# Fitting a minibinder to a leucine-rich repeat protein

How does a small protein grip two helices whose exposed faces are mostly hydrocarbon, with amides and charges around the edge? That was the problem posed by this site on leucine-rich repeat-containing protein 20 from Coleoidea, and the candidate was a 63-residue helical minibinder.

The target sequence: MAHSQAGADVANVVNRCNSAKQDKKLDLSGCKLIQIPEAVYFLMKNVCVESLVLTNNQIPRLPKKFGVVFPGISELCLKKNKFSSLPDEIQDLSNLQSLDISFNSFTCIPNAVYRLPKLVNLNAENNSITDVDQEKLEGMASIEEVNLCNNPIPADQQRALQDIAEIHVLVGS

The starting binder: SETGEDKRLIQEYADMYKDLFNLDDTMSEEELREAGRAFLERSRGKKLTMEEIINDMAAVLGE

This is the structural model for those sequences.
Amino acid sequence: MAHSQAGADVANVVNRCNSAKQDKKLDLSGCKLIQIPEAVYFLMKNVCVESLVLTNNQIPRLPKKFGVVFPGISELCLKKNKFSSLPDEIQDLSNLQSLDISFNSFTCIPNAVYRLPKLVNLNAENNSITDVDQEKLEGMASIEEVNLCNNPIPADQQRALQDIAEIHVLVGS
Amino acid sequence: SETGEDKRLIQEYADMYKDLFNLDDTMSEEELREAGRAFLERSRGKKLTMEEIINDMAAVLGE
């Protein structure tokens, strides 16, 4: 029993994976992760996960294989991690409707995000985003709401973003 | 009275613990081999799927 804390942390992650087999919602929030453990990919590869929550970990990047294991997700929450980029393959998450990248270290909205065909809600608040590609944003097929609060976006761009007729863009502090 | 085959398997399982669960910085090599030995005793004579292996390895660590 010399491994009690490591064993508890491992059991927690495995139990959350096994629970997700039933309701298709994998919640790994607050699991002290610096990356998604390989065991998670093995346990979940034959599960049609619909919601993945990684809130409040210390993950800086997702691997390219992420979309192969989680191709059908409609909700992805990466809130409160150490992300500054996403792999280009994120654009292949063709069912993704809700993406939360808030409280990370992004300096721009990743280009793959603009290519998500069914994305309805994007939360990117509390990052270091300095510029938004308004043409790409307006070109997104399904986008309805974008939260960009608490980002260092210039005031002129904030006003332009708020004037977009078909998208509710939240800006400011 | 561990055989040479047992020692090889124990090290393989210690490596699997490390790789599957990100235990490089949380457990020593000796602790990983102890877990590997416990898993070997639990799994001996069984044909396990990877899912069963992961669940059983996690259970050994929680004991």
């Amino acid at each position: 029993m010399a491994h009690s804390q490591a064993g508890a942390d491992v059991a927690n992650v495995v139990n959350r994976c096994n629970s997700a087999k039933q309701d298709k919602k994998l919640d790994l929030s607050g699991c002290k992760l610096i990356q998604i453990p390989e065991a998670v990919y093995f346990l979940m590869k034959n599960v049609c996960v619909e919601s993945l929550v990684l809130t409040n970990n210390q993950i800086p990047r997702l691997p390219k294989k992420f979309g192969v294991v989680f191709p059908g997700i409609s909700e992805l929450c990466l809130k409160k991690n150490k992300f500054s980029s996403l792999p280009d393959e994120i654009q292949d998450l063709s069912n993704l409707q809700s993406l939360d990248i808030s409280f990370n270290s992004f300096t721009c909205i990743p280009n793959a995000v603009y290519r998500l065909p069914k994305l309805v809600n994007l939360n990117a608040e509390n990052n270091s985003i300095t510029d938004v590609d308004q043409e790409k944003l307006e070109g997104m097929a399904s986008i309805e709401e974008v939260n960009l609060c608490n980002n260092p976006i210039p005031a002129d761009q904030q006003r332009a973003l708020q004037d977009i007729a078909e998208i509710h863009v939240l800006v400011g502090s | 009275s561990e055989t040479g085959e047992d020692k090889r398997l124990i090290q393989e399982y210690a490596d699997m613990y490390k790789d599957l669960f990100n235990l490089d910085d949380t457990m020593s090599e000796e602790e990983l081999r102890e877990a590997g030995r416990a898993f070997l005793e639990r799994s001996r004579g069984k044909k396990l799927t990877m899912e069963e292996i992961i669940n059983d390895m996690a259970a050994v660590l929680g004991e």

A structure prediction model supplied every structure and binding outcome here, and none was measured. Each variant made one substitution in the best design so far, which we will call the reference.

## 1. Isoleucine 54 to serine

Ile54, on the binder's third helix, rested against the target's Ala39, Phe42 and Leu43. With serine there, the binder's predicted hold loosened greatly. The variant could not be placed reliably, so its contacts were unknown. Presumably a small hydroxyl side chain left that hydrophobic patch uncovered. Isoleucine stayed.

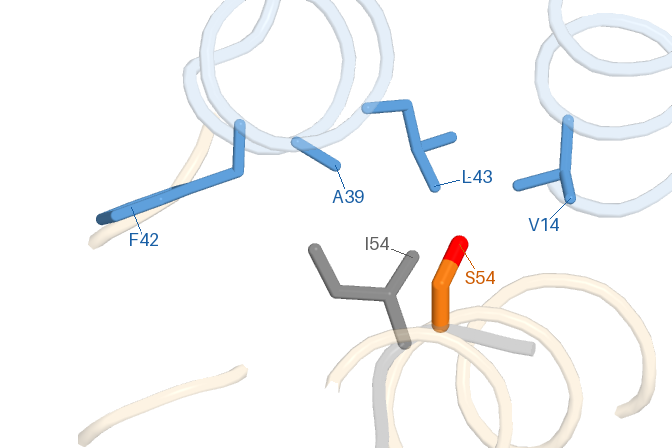
Isoleucine 54 (gray) to serine (orange), overlaid on the reference pose, with target Val14, Ala39, Phe42 and Leu43 in blue. The close-ups each come from a single predicted structure, whose polar contacts are dashed; the text counts only contacts that most of the models share.

## 2. Asparagine 55 to glutamine

Next door, the binder's Asn55 formed a hydrogen bond with the target's Asn18. The glutamine variant was predicted to bind better. The bonding partner was the same, so the extra methylene may simply have let the amide reach it more comfortably. This variant became the reference.

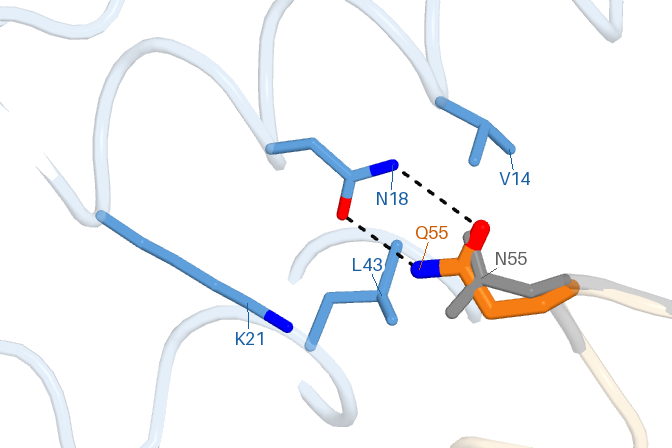
Asparagine 55 to glutamine, with target Val14, Asn18, Lys21 and Leu43.

## 3. Glutamate 51 to aspartate

Glu51, also on the binder's third helix, made a salt bridge to the target's Lys21 and leaned on its Leu43. With aspartate, computed binding weakened relative to the reference. The salt bridge survived, but the Leu43 contact vanished, suggesting that glutamate's length mattered along with its charge.

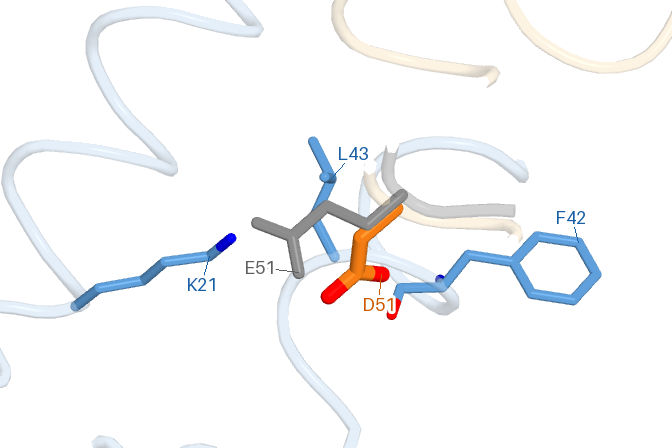
Glutamate 51 to aspartate, with target Lys21, Phe42 and Leu43.

## 4. Aspartate 19 to glutamate

On the binder's first helix, Asp19 only grazed the target's Glu38. The predicted consequence of glutamate for complex formation was a loss. It grazed Glu38 too, while the binder's Met27 lost contact with the target's Ala6. Repulsion between the acids was possible, but the local contacts offered no clear explanation.

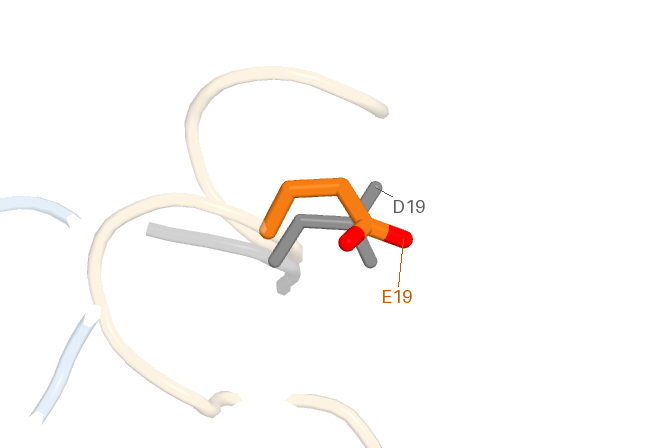
Aspartate 19 to glutamate, with no target residue near enough to draw.

## 5. Isoleucine 54 to tryptophan

Here the binder's Ile54, seated on target Ala39, Phe42 and Leu43, gave way to a large aromatic side chain. The modelled hold became far looser, and no trustworthy arrangement of the complex emerged. Taken with serine, this suggested that the position needed both hydrophobic character and the right size, with an indole probably too bulky.

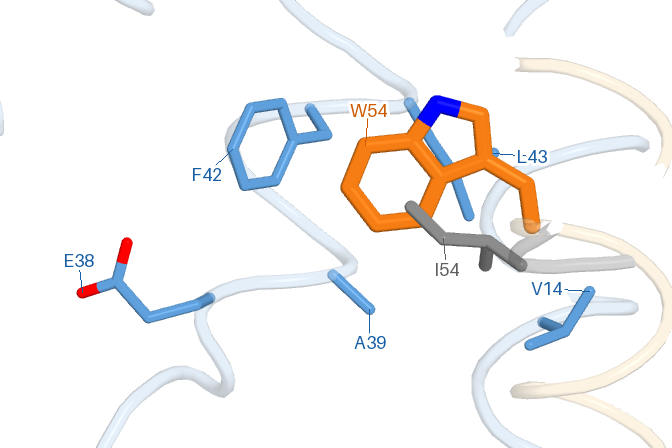
Isoleucine 54 to tryptophan, overlaid on the reference pose, with target Val14, Glu38, Ala39, Phe42 and Leu43.

## 6. Glutamate 51 to histidine

This substitution replaced the binder's acid that paired with target Lys21 and touched Leu43. The histidine variant was predicted to bind far worse. His51 touched Leu43 and hydrogen-bonded to its backbone, but the salt bridge was gone. Elsewhere, the binder's Thr26 replaced Met27 against target Ala6. A mostly neutral ring apparently could not make up for the lost charge pair.

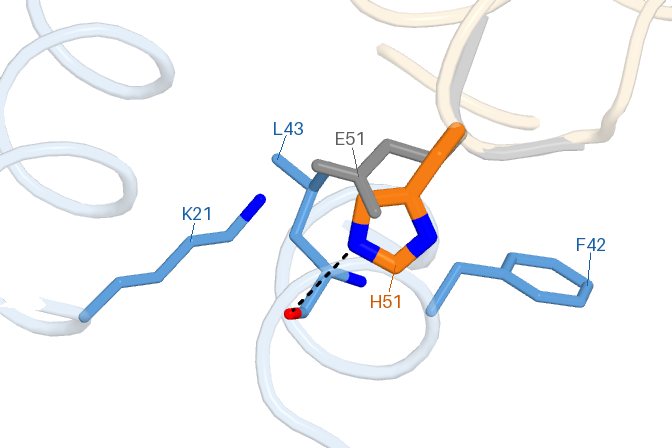
Glutamate 51 to histidine, with target Lys21, Phe42 and Leu43.

## 7. Phenylalanine 21 to isoleucine

At the end of the binder's first helix, Phe21 lay against the target's Val10 and Ala39. With isoleucine, predicted binding fell far below the reference. Ile21 touched target Ala6 and Val10, and the binder shifted. Its Leu20 lost backbone hydrogen bonds to target Glu38 and Ala39, and its Asn22 lost the bond to target Gln35. The ring probably helped hold those neighbours in register.

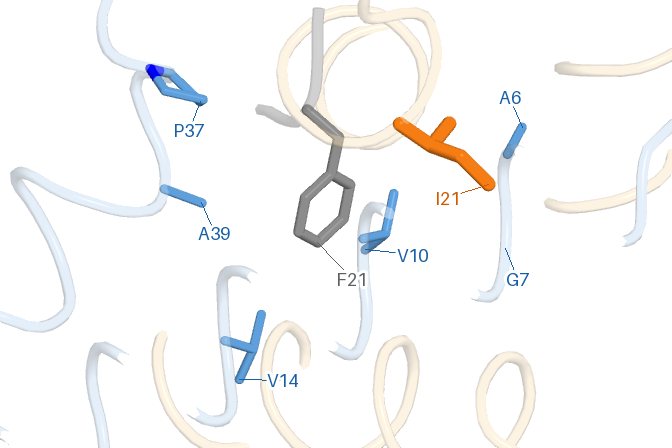
Phenylalanine 21 to isoleucine, with target Ala6, Val10, Pro37 and Ala39 among the residues drawn.

## 8. Leucine 61 to methionine

Late in the binder's third helix, Leu61 covered the target's Gly7 and Val10. Methionine made essentially no difference to predicted complex formation. It kept only Gly7, but the binder's Leu23 picked up Val10. Target His3 lost the binder's Met27 and gained a backbone hydrogen bond with its Glu63. These trades may have cancelled, and leucine stayed.

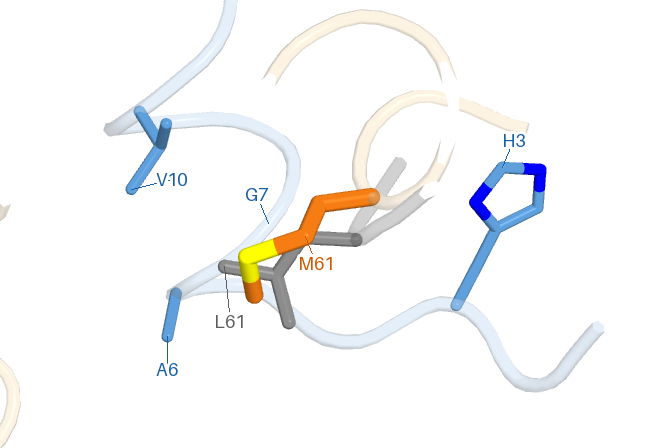
Leucine 61 to methionine, with target His3, Ala6, Gly7 and Val10.

## 9. Methionine 27 to aspartate

Met27, in the loop after the binder's first helix, nestled against the target's His3 and Ala6. With aspartate, the predicted hold loosened. Asp27 found no lasting partner, although the binder's Phe21 gained target Val13 and Val14, and its Leu23 gained Val10. A short, charged side chain was probably a poor replacement for methionine's nonpolar reach.

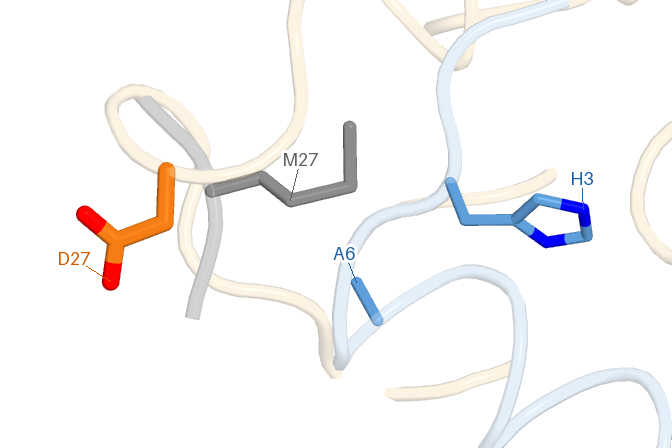
Methionine 27 to aspartate, with target His3 and Ala6.

## 10. Glutamine 55 to serine

The binder's Gln55 hydrogen-bonded to the target's Asn18. For the serine variant, the interface was predicted to bind worse. Ser55 made no persistent contact with the target. A hydroxyl can form hydrogen bonds, but this one likely sat too near the backbone to span the gap.

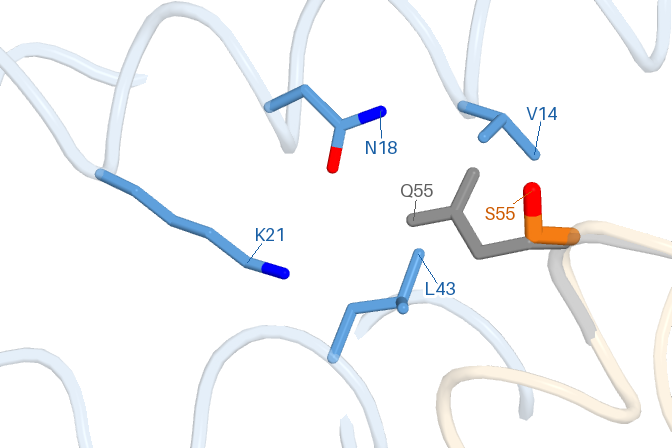
Glutamine 55 to serine, with target Val14, Asn18, Lys21 and Leu43.

## 11. Threonine 26 to valine

Thr26, in the binder's loop, had no stable contact with the target. With valine, computed binding improved on the reference. Val26 just brushed the target's Ala6. Exchanging a hydroxyl for a methyl may have suited that nonpolar neighbour, though so light a touch explained little. The new reference carried both Val26 and Gln55.

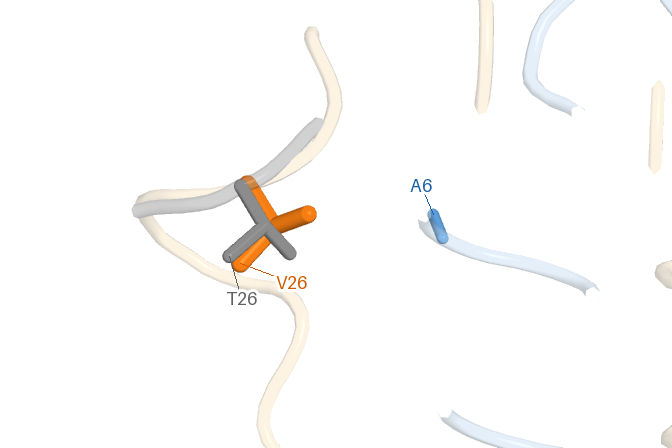
Threonine 26 to valine, with target Ala6.

## 12. Glutamine 55 to phenylalanine

An aromatic ring replaced the binder's amide that bonded to target Asn18. The modelled result for complex formation was a loss. Phe55 lay against target Val14, Asn18 and Leu43, but the hydrogen bond disappeared, and the binder's Ala58 came off Val14. The added packing apparently did not repay those losses.

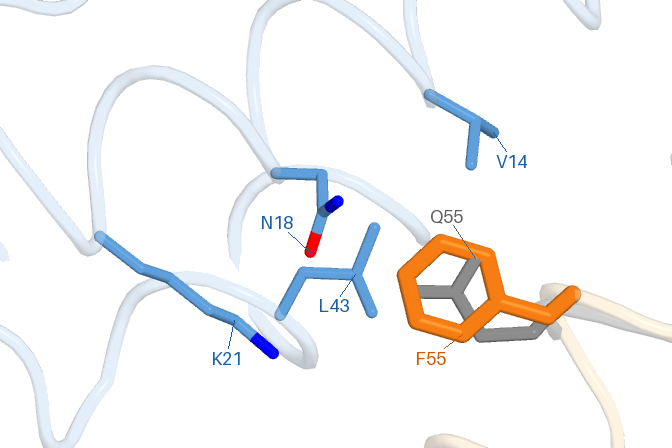
Glutamine 55 to phenylalanine, with target Val14, Asn18, Lys21 and Leu43.

## 13. Glycine 62 to alanine

At the tip of the binder's third helix, Gly62 skimmed the target's Gly7. With alanine, the predicted hold was about the same. Ala62 lightly touched target Gly7 and Ala11, probably burying too little surface to matter. The reference kept glycine.

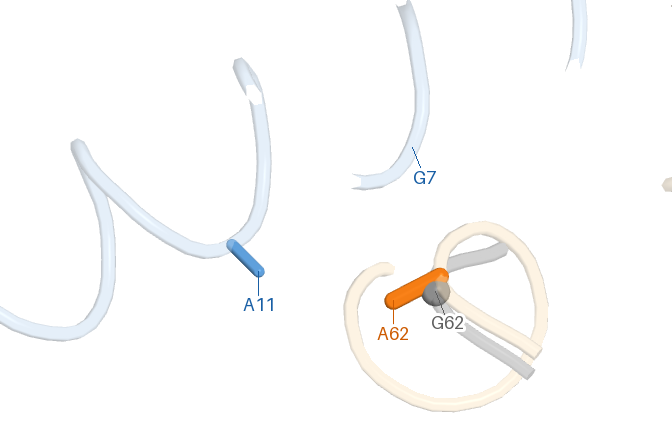
Glycine 62 to alanine, with target Gly7 and Ala11.

## 14. Tyrosine 17 to glutamine

Tyr17, on the binder's first helix, had no regular partner on the target. The glutamine variant was predicted to bind much as before. Gln17 had no partner either, while the binder's Val26 settled onto target Ala6 and its Leu61 left target Gly7. Position 17 seemed peripheral, and tyrosine remained.

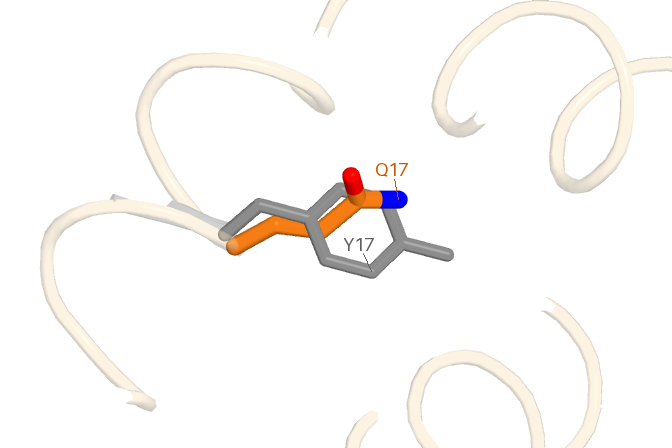
Tyrosine 17 to glutamine, with no target residue close enough to show.

## 15. Aspartate 24 to glutamate

The binder's loop residue Asp24 made no sustained contact with the target. With glutamate, computed binding was essentially unchanged from the reference. The longer acid also failed to engage the target, which plausibly explained the indifference. Aspartate was retained.

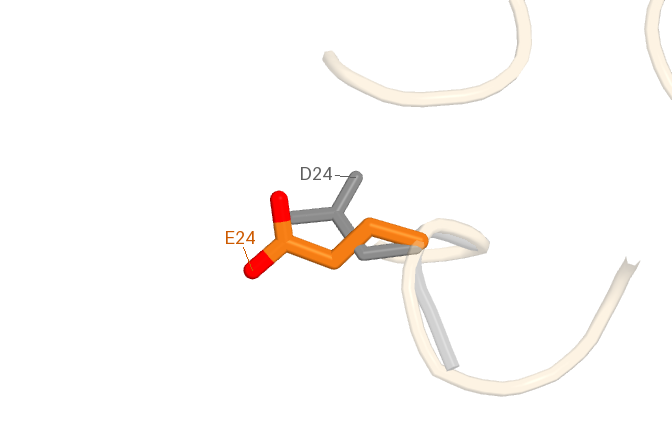
Aspartate 24 to glutamate, with no target residue within drawing range.

## 16. Phenylalanine 21 to methionine

A flexible chain replaced the binder's ring that sat on target Val10 and Ala39. The predicted effect on complex formation was a large loss. Met21 reached target Val10, Val13, Val14 and Ala39, yet the binder's Leu20, Asn22 and Met27 lost their packing against target Ala39, Pro37 and His3, respectively. As with isoleucine, hydrophobicity alone seemed insufficient without the ring's shape to support the neighbours.

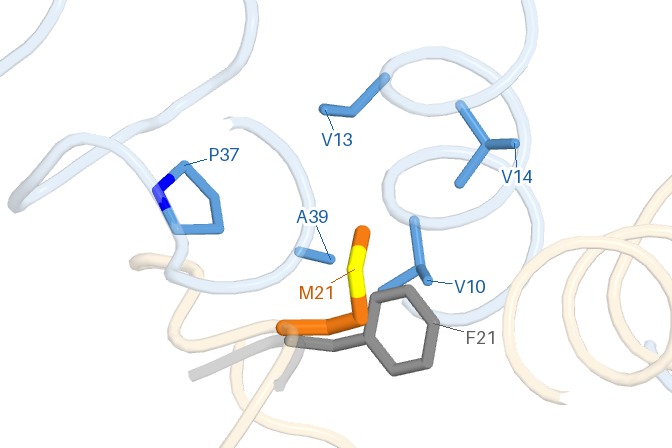
Phenylalanine 21 to methionine, with target Val10, Val13, Val14, Pro37 and Ala39.

## What this target wanted

The best design combined asparagine 55 to glutamine with threonine 26 to valine. It was predicted to bind far better than the starting binder, with a confidently modelled interface.

Its sequence: SETGEDKRLIQEYADMYKDLFNLDDVMSEEELREAGRAFLERSRGKKLTMEEIIQDMAAVLGE

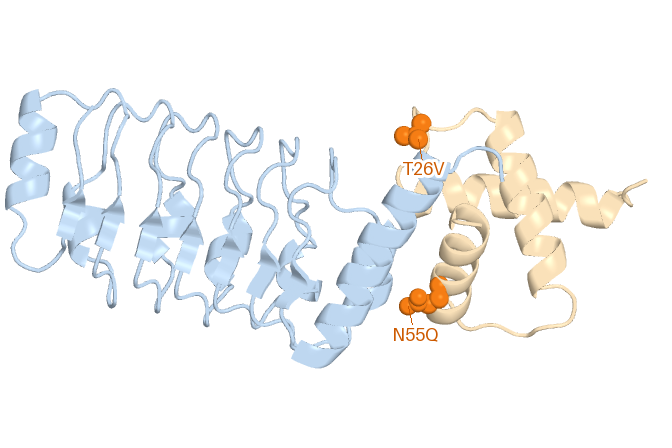
The final complex, with the target pale blue, the binder pale orange and its substituted Val26 and Gln55 side chains as orange spheres.

So what did the predictions favor? At the centre, they favored well-fitted hydrophobic side chains: an aromatic ring at binder position 21 against target Val10 and Ala39, and a medium-sized branched chain at 54 against target Ala39, Phe42 and Leu43. Alongside, the binder's Leu20 backbone bonded to target Glu38 and Ala39, and its Asn22 to target Gln35, though neither position was varied.

At the edge, they favored polar groups with enough reach: glutamate at binder position 51 for target Lys21 and Leu43, and glutamine at 55 for target Asn18. In the binder's loop, they preferred nonpolar Val26 and Met27 near the target's amino terminus.

They argued against shortening those polar side chains, trading their interactions for ring packing, or putting an acid at 27. Above all, they disfavored removing the ring at 21 or making 54 either small and polar or very bulky.